Editing a minibinder against a DUF2007 domain-containing protein

The target is a DUF2007 domain-containing protein from Planctomycetia.

Target sequence: MRVDICSREDMETQALLLQALAEIGAIPDQGAILDLPLGQGLHRFIAPDGMLTVFADAWGVDLEGPDDLVQRVQMAMAKA

Starting binder sequence: QSIDGAVRRFEEAAREVLPARENYSEEEVFNILADAEEEVYDLYVAALEREGSEEMLRLGARLKVRLRSIDRRVMRIVQ

The predicted pose of the binder on its target:
Amino acid sequence: MRVDICSREDMETQALLLQALAEIGAIPDQGAILDLPLGQGLHRFIAPDGMLTVFADAWGVDLEGPDDLVQRVQMAMAKA
Amino acid sequence: QSIDGAVRRFEEAAREVLPARENYSEEEVFNILADAEEEVYDLYVAALEREGSEEMLRLGARLKVRLRSIDRRVMRIVQ
Repeated sequence: MRVDICSREDMETQALLLQALAEIGAIPDQGAILDLPLGQGLHRFIAPDGMLTVFADAWGVDLEGPDDLVQRVQMAMAKA
Repeated sequence: QSIDGAVRRFEEAAREVLPARENYSEEEVFNILADAEEEVYDLYVAALEREGSEEMLRLGARLKVRLRSIDRRVMRIVQ
């Protein structure tokens, strides 16, 4: 499942995304430290039950992963 | 430079990457496609600034969906 999260310039929503990933136990792959706004590229996060990828390009920020994980992230973002 | 022209150049870049896909890392493929998409985005933003209509906003949404669907197809072959 891949969902549109926000624009490249929307640092507030990007911060909510990173907070939600942390809340579900998804840790940046290879211990990466991410600054906002997210740089162009693929940003991987490893959770106990799968991998999530955050895509950042000119068009915006997307989240991809197993349906259940993506839905959990979206729910966590909505609670913030 | 036209938005349609930039879209064609993006699609050409995607077609050139596909036959040699396994020679690129996932990050390299993403950045090649993202760089080509940036031209489309820049032309769209310029057009939006000249005429910021609802029709132009809907065009941007359609472009994003179209380009992202191609991204997913190219990236999926890596996996």

All structures and binding effects here are computed rather than measured, and may be mistaken.

Step 1. The complex formed by the target and the binder bearing R68W is predicted to be looser than with the parent, the best design so far and for now the starting sequence. The edit replaces a flexible, positive side chain on the binder's helix 3 with a bulky aromatic one. Neither version has a reliable placement on the target, so contacts cannot explain the loss. The edit is dropped.

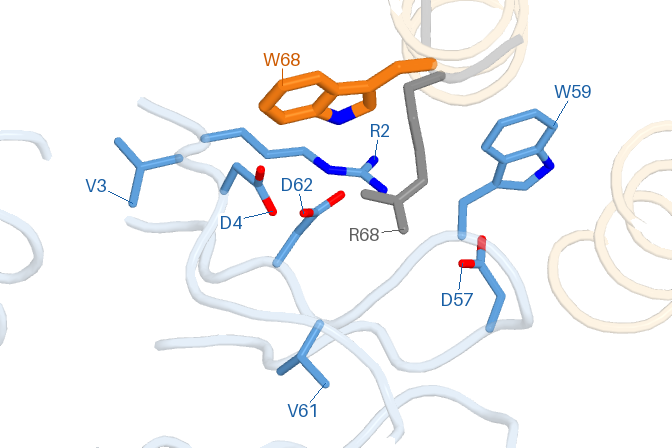
Close-up of R68W, with the old side chain in gray, the new one in orange, and target residues including Arg2, Asp4, Trp59 and Asp62 in blue. Throughout, dashed lines are the polar contacts of just the one model drawn; the description keeps to bonds found in a majority of the models.

Step 2. Put simply, Y41H/E55L is expected to leave this binder sticking to the target about as before. Helix 2 trades a tyrosine for the smaller histidine, and helix 3 trades an acid for a hydrophobic leucine. The binding geometry remains uncertain, and the parent stays.

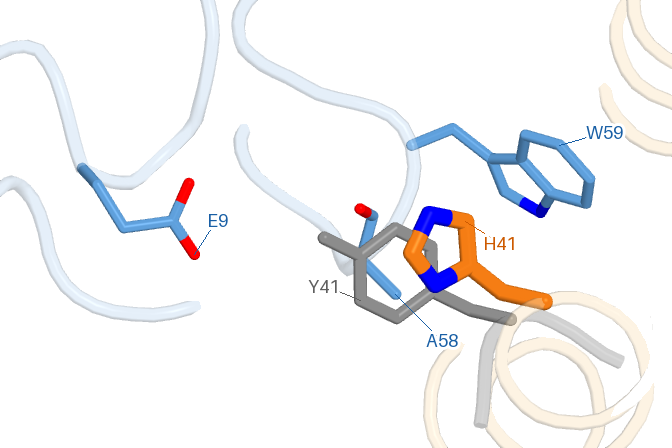
Close-up of Y41H with target residues Glu9, Ala58 and Trp59.

Step 3. On the matter of Y41H alone, predicted binding is essentially unaffected. The model does now settle on a placement, with the binder's His41 resting against Ala58 and Trp59 in a target loop. A better-defined placement need not mean a better outcome, and the edit is not kept.

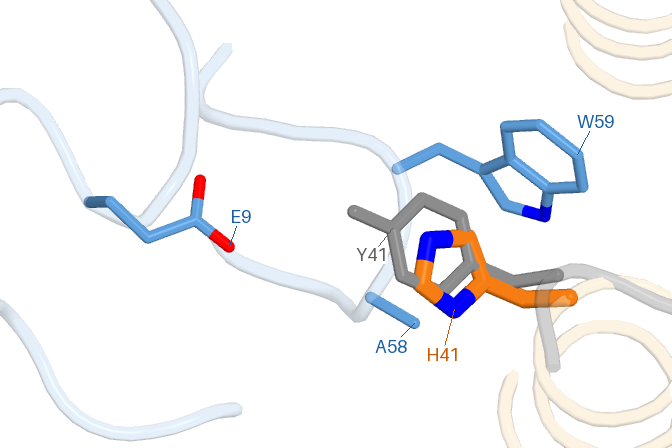
The single edit Y41H, shown with target residues Glu9, Ala58 and Trp59.

Step 4. The complex with the binder bearing E27V/Y41F is predicted to be about as tight as with the parent. Both edits make helix 2 more hydrophobic, one removing a charge and the other a hydroxyl. There is no dependable arrangement from which to read contacts, and neither edit is carried forward.

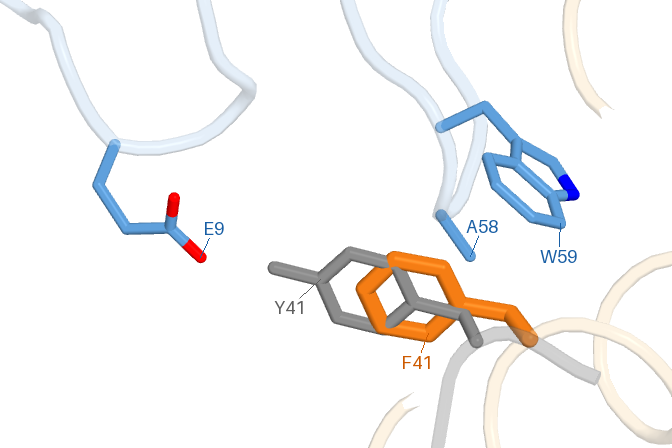
Close-up of Y41F with target residues Glu9, Ala58 and Trp59.

Step 5. Put simply, F30Y/A34H/K64W makes this binder stick less tightly in the prediction. All three edits add bulk, two on helix 2 and one on helix 3, where a positive charge also disappears. With the docking unresolved, the loss cannot be traced to any contact or single edit. The starting design remains the parent.

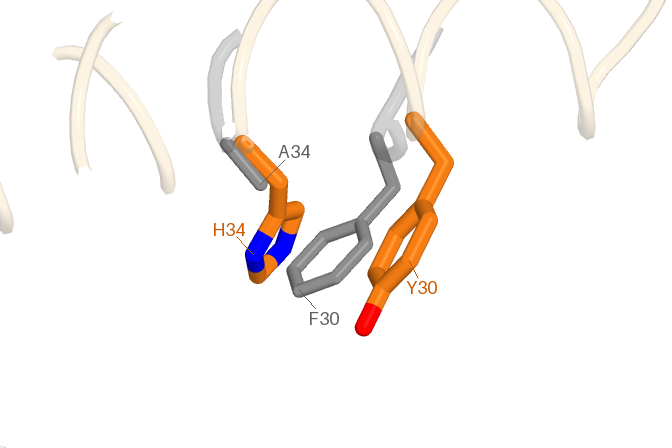
Close-up of F30Y and A34H, with the old binder laid onto the new pose and no target residue near enough to be drawn.

Step 6. On the matter of E38A, predicted binding improves greatly. The binder now takes up a well-defined position, although its new Ala38, on helix 2, only grazes the target's Ala58. The gain therefore probably comes from removing the glutamate, which may have crowded this target loop or been repelled by the target's neighbouring Asp57. An edit can help while making almost no contact of its own. This design becomes the parent.

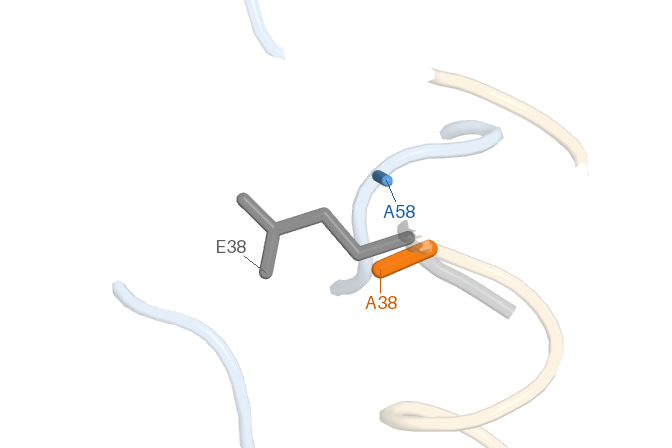
Close-up of E38A with target residue Ala58.

Step 7. The complex with the binder bearing Y41V/R72D/Q79Y is predicted to be far looser than with the parent. The binder's Val41 still lies against the target's Ala58 and Trp59, its Asp72 forms a salt bridge with the target's Arg2 where arginine had packed, and its Tyr79 gives up a faint contact with the target's Glu64. Elsewhere, binder Phe30 moves from target Gln40 to Ala56 and Asp57, binder Glu37 changes how it hydrogen-bonds to target Trp59, and binder Val40 loses touch with that tryptophan. Poorer coverage of the tryptophan is a plausible cause, but the three edits cannot be separated here. All are discarded.

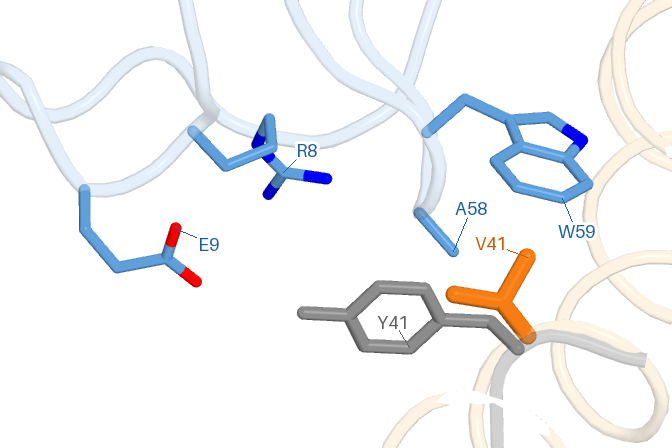
Close-up of Y41V with target residues Arg8, Glu9, Ala58 and Trp59.

Step 8. Put simply, D71E is predicted to make this binder stick less tightly. The longer acid on helix 3 reaches the target's Arg2 for a salt bridge, while staying near the like charge of the target's Asp57. Binder Glu27 also gains a salt bridge with target Arg44, and binder Phe30 again leaves target Gln40 for Ala56 and Asp57. These mostly attractive contacts do not explain the loss. The parent is unchanged.

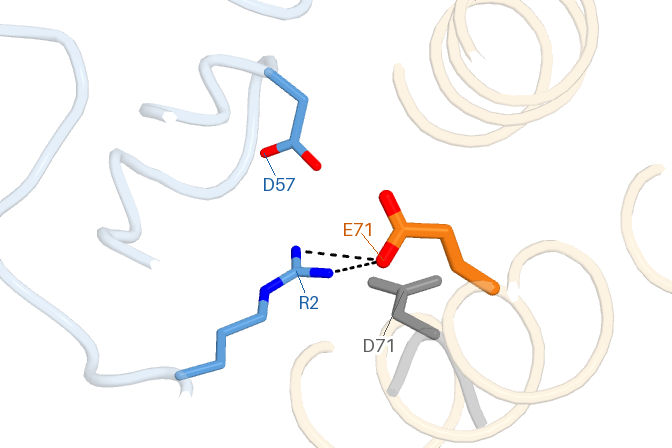
Close-up of D71E with target residues Arg2 and Asp57.

Step 9. On the matter of E27S, computed binding improves. This helix 2 position only brushes the target's Leu42, as either glutamate or serine, while binder Phe30 shifts from target Gln40 to Ala56. A small, neutral side chain may sit more easily beside a leucine, but the contacts offer little proof, since similar shifts of the phenylalanine accompany the losses in steps 7 and 8. E27S joins E38A in the parent.

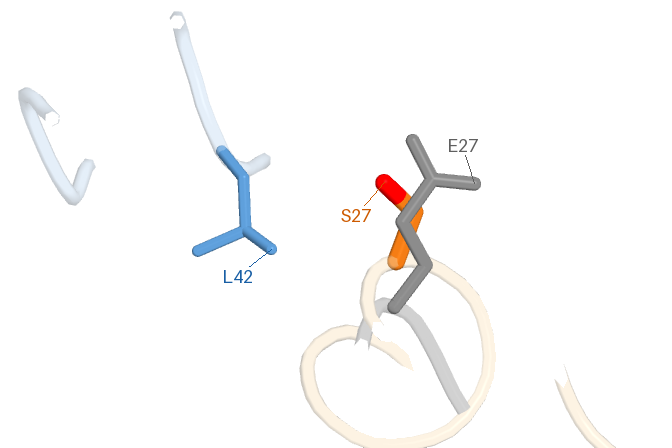
Close-up of E27S with target residue Leu42.

Step 10. The complex with the binder bearing Y44S/M75F is modelled as far looser than with the parent. In the parent, Tyr44 on helix 2 leans on the target's Trp59, and Met75 on helix 3 lightly touches the target's Leu42. After the edits, the binder can no longer be placed reliably. Serine may leave the tryptophan uncovered, the rigid phenylalanine may fit poorly where methionine could bend, or both may be true. Neither edit is kept.

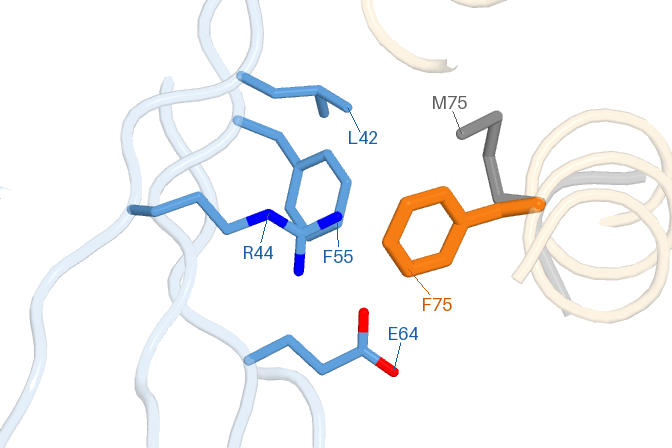
Close-up of M75F with target residues Leu42, Arg44, Phe55 and Glu64.

Step 11. Put simply, Y41H/D71E is expected to make this binder stick more tightly. Binder His41 takes over the tyrosine's packing against target Ala58 and Trp59, and binder Glu71 gains the salt bridge to target Arg2 while remaining near Asp57. The binder's Phe30 and Met75 add contacts with the target's Asp57 and Phe55, respectively. Recall that Y41H alone is neutral in step 3 and D71E alone is unfavorable in step 8, each on an earlier parent. The edits may cooperate, or they may depend on changes adopted since then. Both enter the parent.

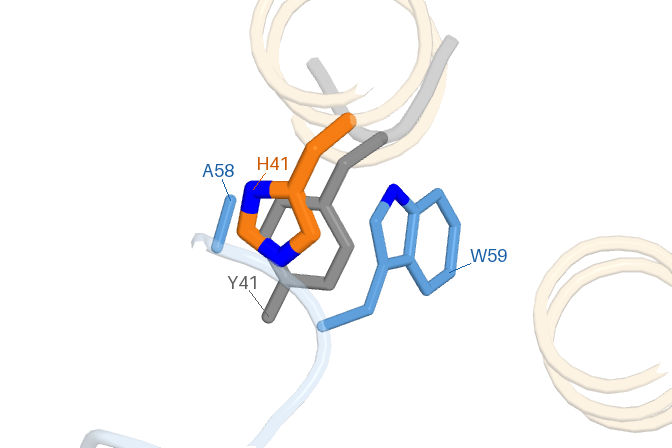
Close-up of Y41H with target residues Ala58 and Trp59.

Step 12. On the matter of F10V/E37K/V65P, predicted binding improves. On helix 2, Glu37 sits near the target's Asp57, and Lys37 turns that like-charge pairing into a salt bridge. It keeps the backbone hydrogen bond to target Trp59 but no longer packs against that residue, and binder Met75 loses its contact with target Phe55. Binder positions 10, on helix 1, and 65, on helix 3, make no lasting contact with the target before or after. The charge reversal is the most natural explanation, though it is not tested alone, so this is no evidence that proline, which usually strains a helix, is helpful. All three edits are carried forward.

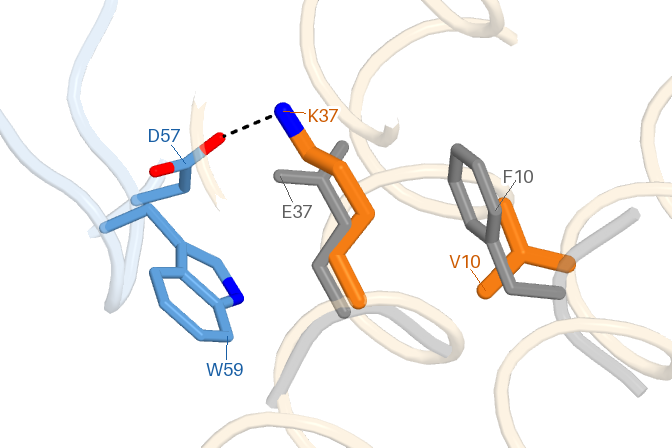
Close-up of E37K and F10V with target residues Asp57 and Trp59.

Step 13. The complex with the binder bearing L63Y is predicted to be far looser than with the parent. Both leucine and tyrosine at this helix 3 position press against the target's Trp59, so no lost contact accounts for the drop. The larger, stiffer ring with its polar hydroxyl presumably suits the space beside the tryptophan less well. The binder keeps Leu63.

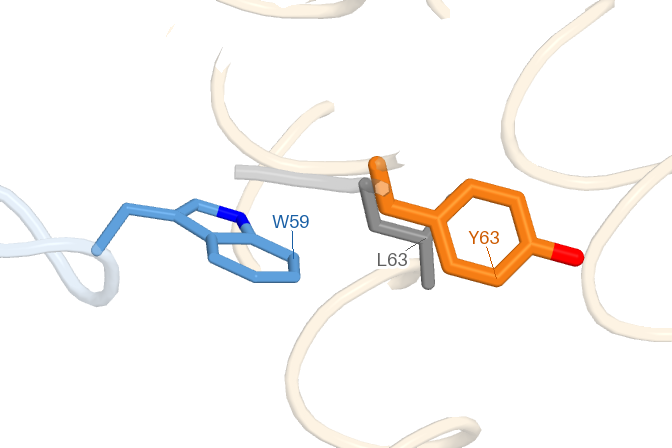
Close-up of L63Y with target residue Trp59.

Step 14. Put simply, R72D makes this binder stick less tightly in the model. Arg72 on helix 3 lies against the target's Arg2, and aspartate replaces that packing with a salt bridge. Meanwhile, binder Tyr44 loses its contact with target Trp59. A salt bridge open to water is often worth little, and this one may not repay the packing lost at both sites. The edit, also part of the unfavorable set in step 7, is dropped.

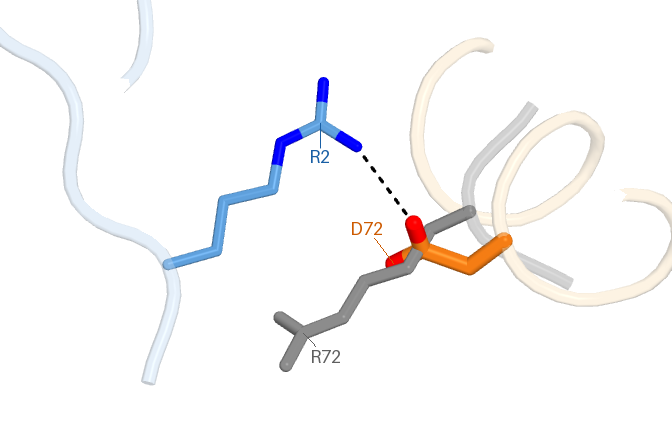
Close-up of R72D with target residue Arg2.

Step 15. On the matter of Y44F/R68K, predicted binding suffers. Binder Phe44 still packs against target Trp59, and binder Lys68 keeps the salt bridge with target Asp62 while escaping the like charge of target Arg2. The contacts therefore give no clear reason for the loss. The tyrosine's hydroxyl or the arginine's broader charged group may matter, but the paired edits cannot tell us which. The parent stays.

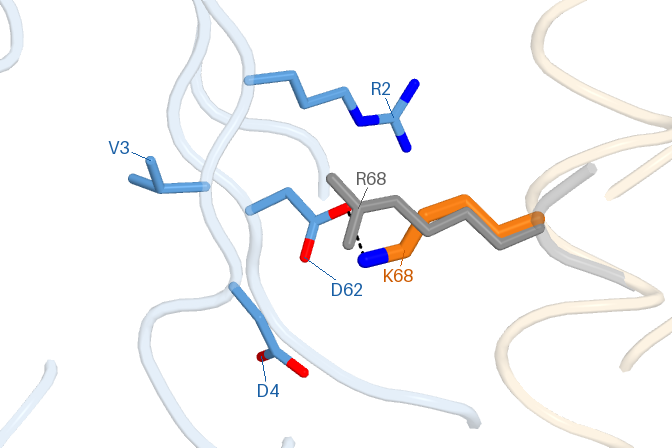
Close-up of R68K with target residues Arg2, Val3, Asp4 and Asp62.

Step 16. The complex with the binder bearing E26A/K37E/H41K is predicted to be looser than with the parent. All three edits lie on helix 2. Ala26 only skims the target's Leu42 and Arg44, where glutamate provided packing and a salt bridge, and Glu37 puts a like charge back beside the target's Asp57. Lys41 preserves the histidine's packing on target Ala58 and Trp59 and its hydrogen bond to the Ala58 backbone, while binder Met75 regains contact with target Phe55. The lost salt bridges are the likeliest cause, although no edit is isolated. None is kept.

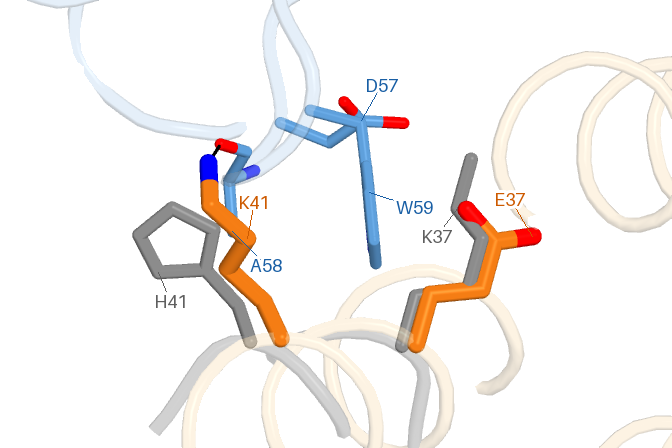
Close-up of H41K and K37E with target residues Asp57, Ala58 and Trp59.

The best design overall is the one from step 12. It carries F10V/E27S/E37K/E38A/Y41H/V65P/D71E, has a well-defined modelled interface, and is predicted to bind far better than the starting design.

Final binder sequence: QSIDGAVRRVEEAAREVLPARENYSESEVFNILADAKAEVHDLYVAALEREGSEEMLRLGARLKPRLRSIERRVMRIVQ

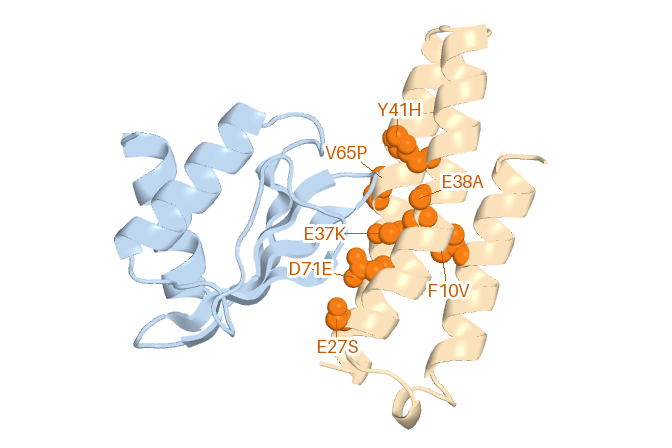
The whole final complex, with the target in pale blue, the binder in pale orange, and the side chains that differ from the start as orange spheres.

The predictions favor a binder whose helices 2 and 3 enclose the target's Trp59, using Val40, His41, Tyr44, Leu63, Lys64 and Leu67. Shape appears to matter here: binder position 63 prefers leucine to tyrosine, and the best design keeps tyrosine at 44 and has a histidine at 41 that both packs and hydrogen-bonds to the backbone of target Ala58. The binder's aromatic Phe30 covers a second patch, formed by target Gly41, Leu42, Phe55, Ala56 and Asp57. Small, uncharged side chains are favored over glutamate at binder positions 27 and, above all, 38.

Around this packing, the favored design matches the target's charges. The binder's acidic Glu26 and Glu71 meet target Arg44 and Arg2, and its basic Lys37, Lys64 and Arg68 meet target Asp57, Asp4 and Asp62, respectively. Binder Arg72 packs against target Arg2, while binder Asp35 and Gln79 hydrogen-bond to target Gln40 and Glu64.

The predictions argue most directly against glutamate at binder position 38, tyrosine at 63, tryptophan at 68 and aspartate at 72. Less directly, through combined edits, they discourage an acid at 37 and small side chains at 41 or 44. Overall, they favor matching charges while preserving the packing around the target's Trp59, since a new salt bridge alone does not ensure tighter predicted binding.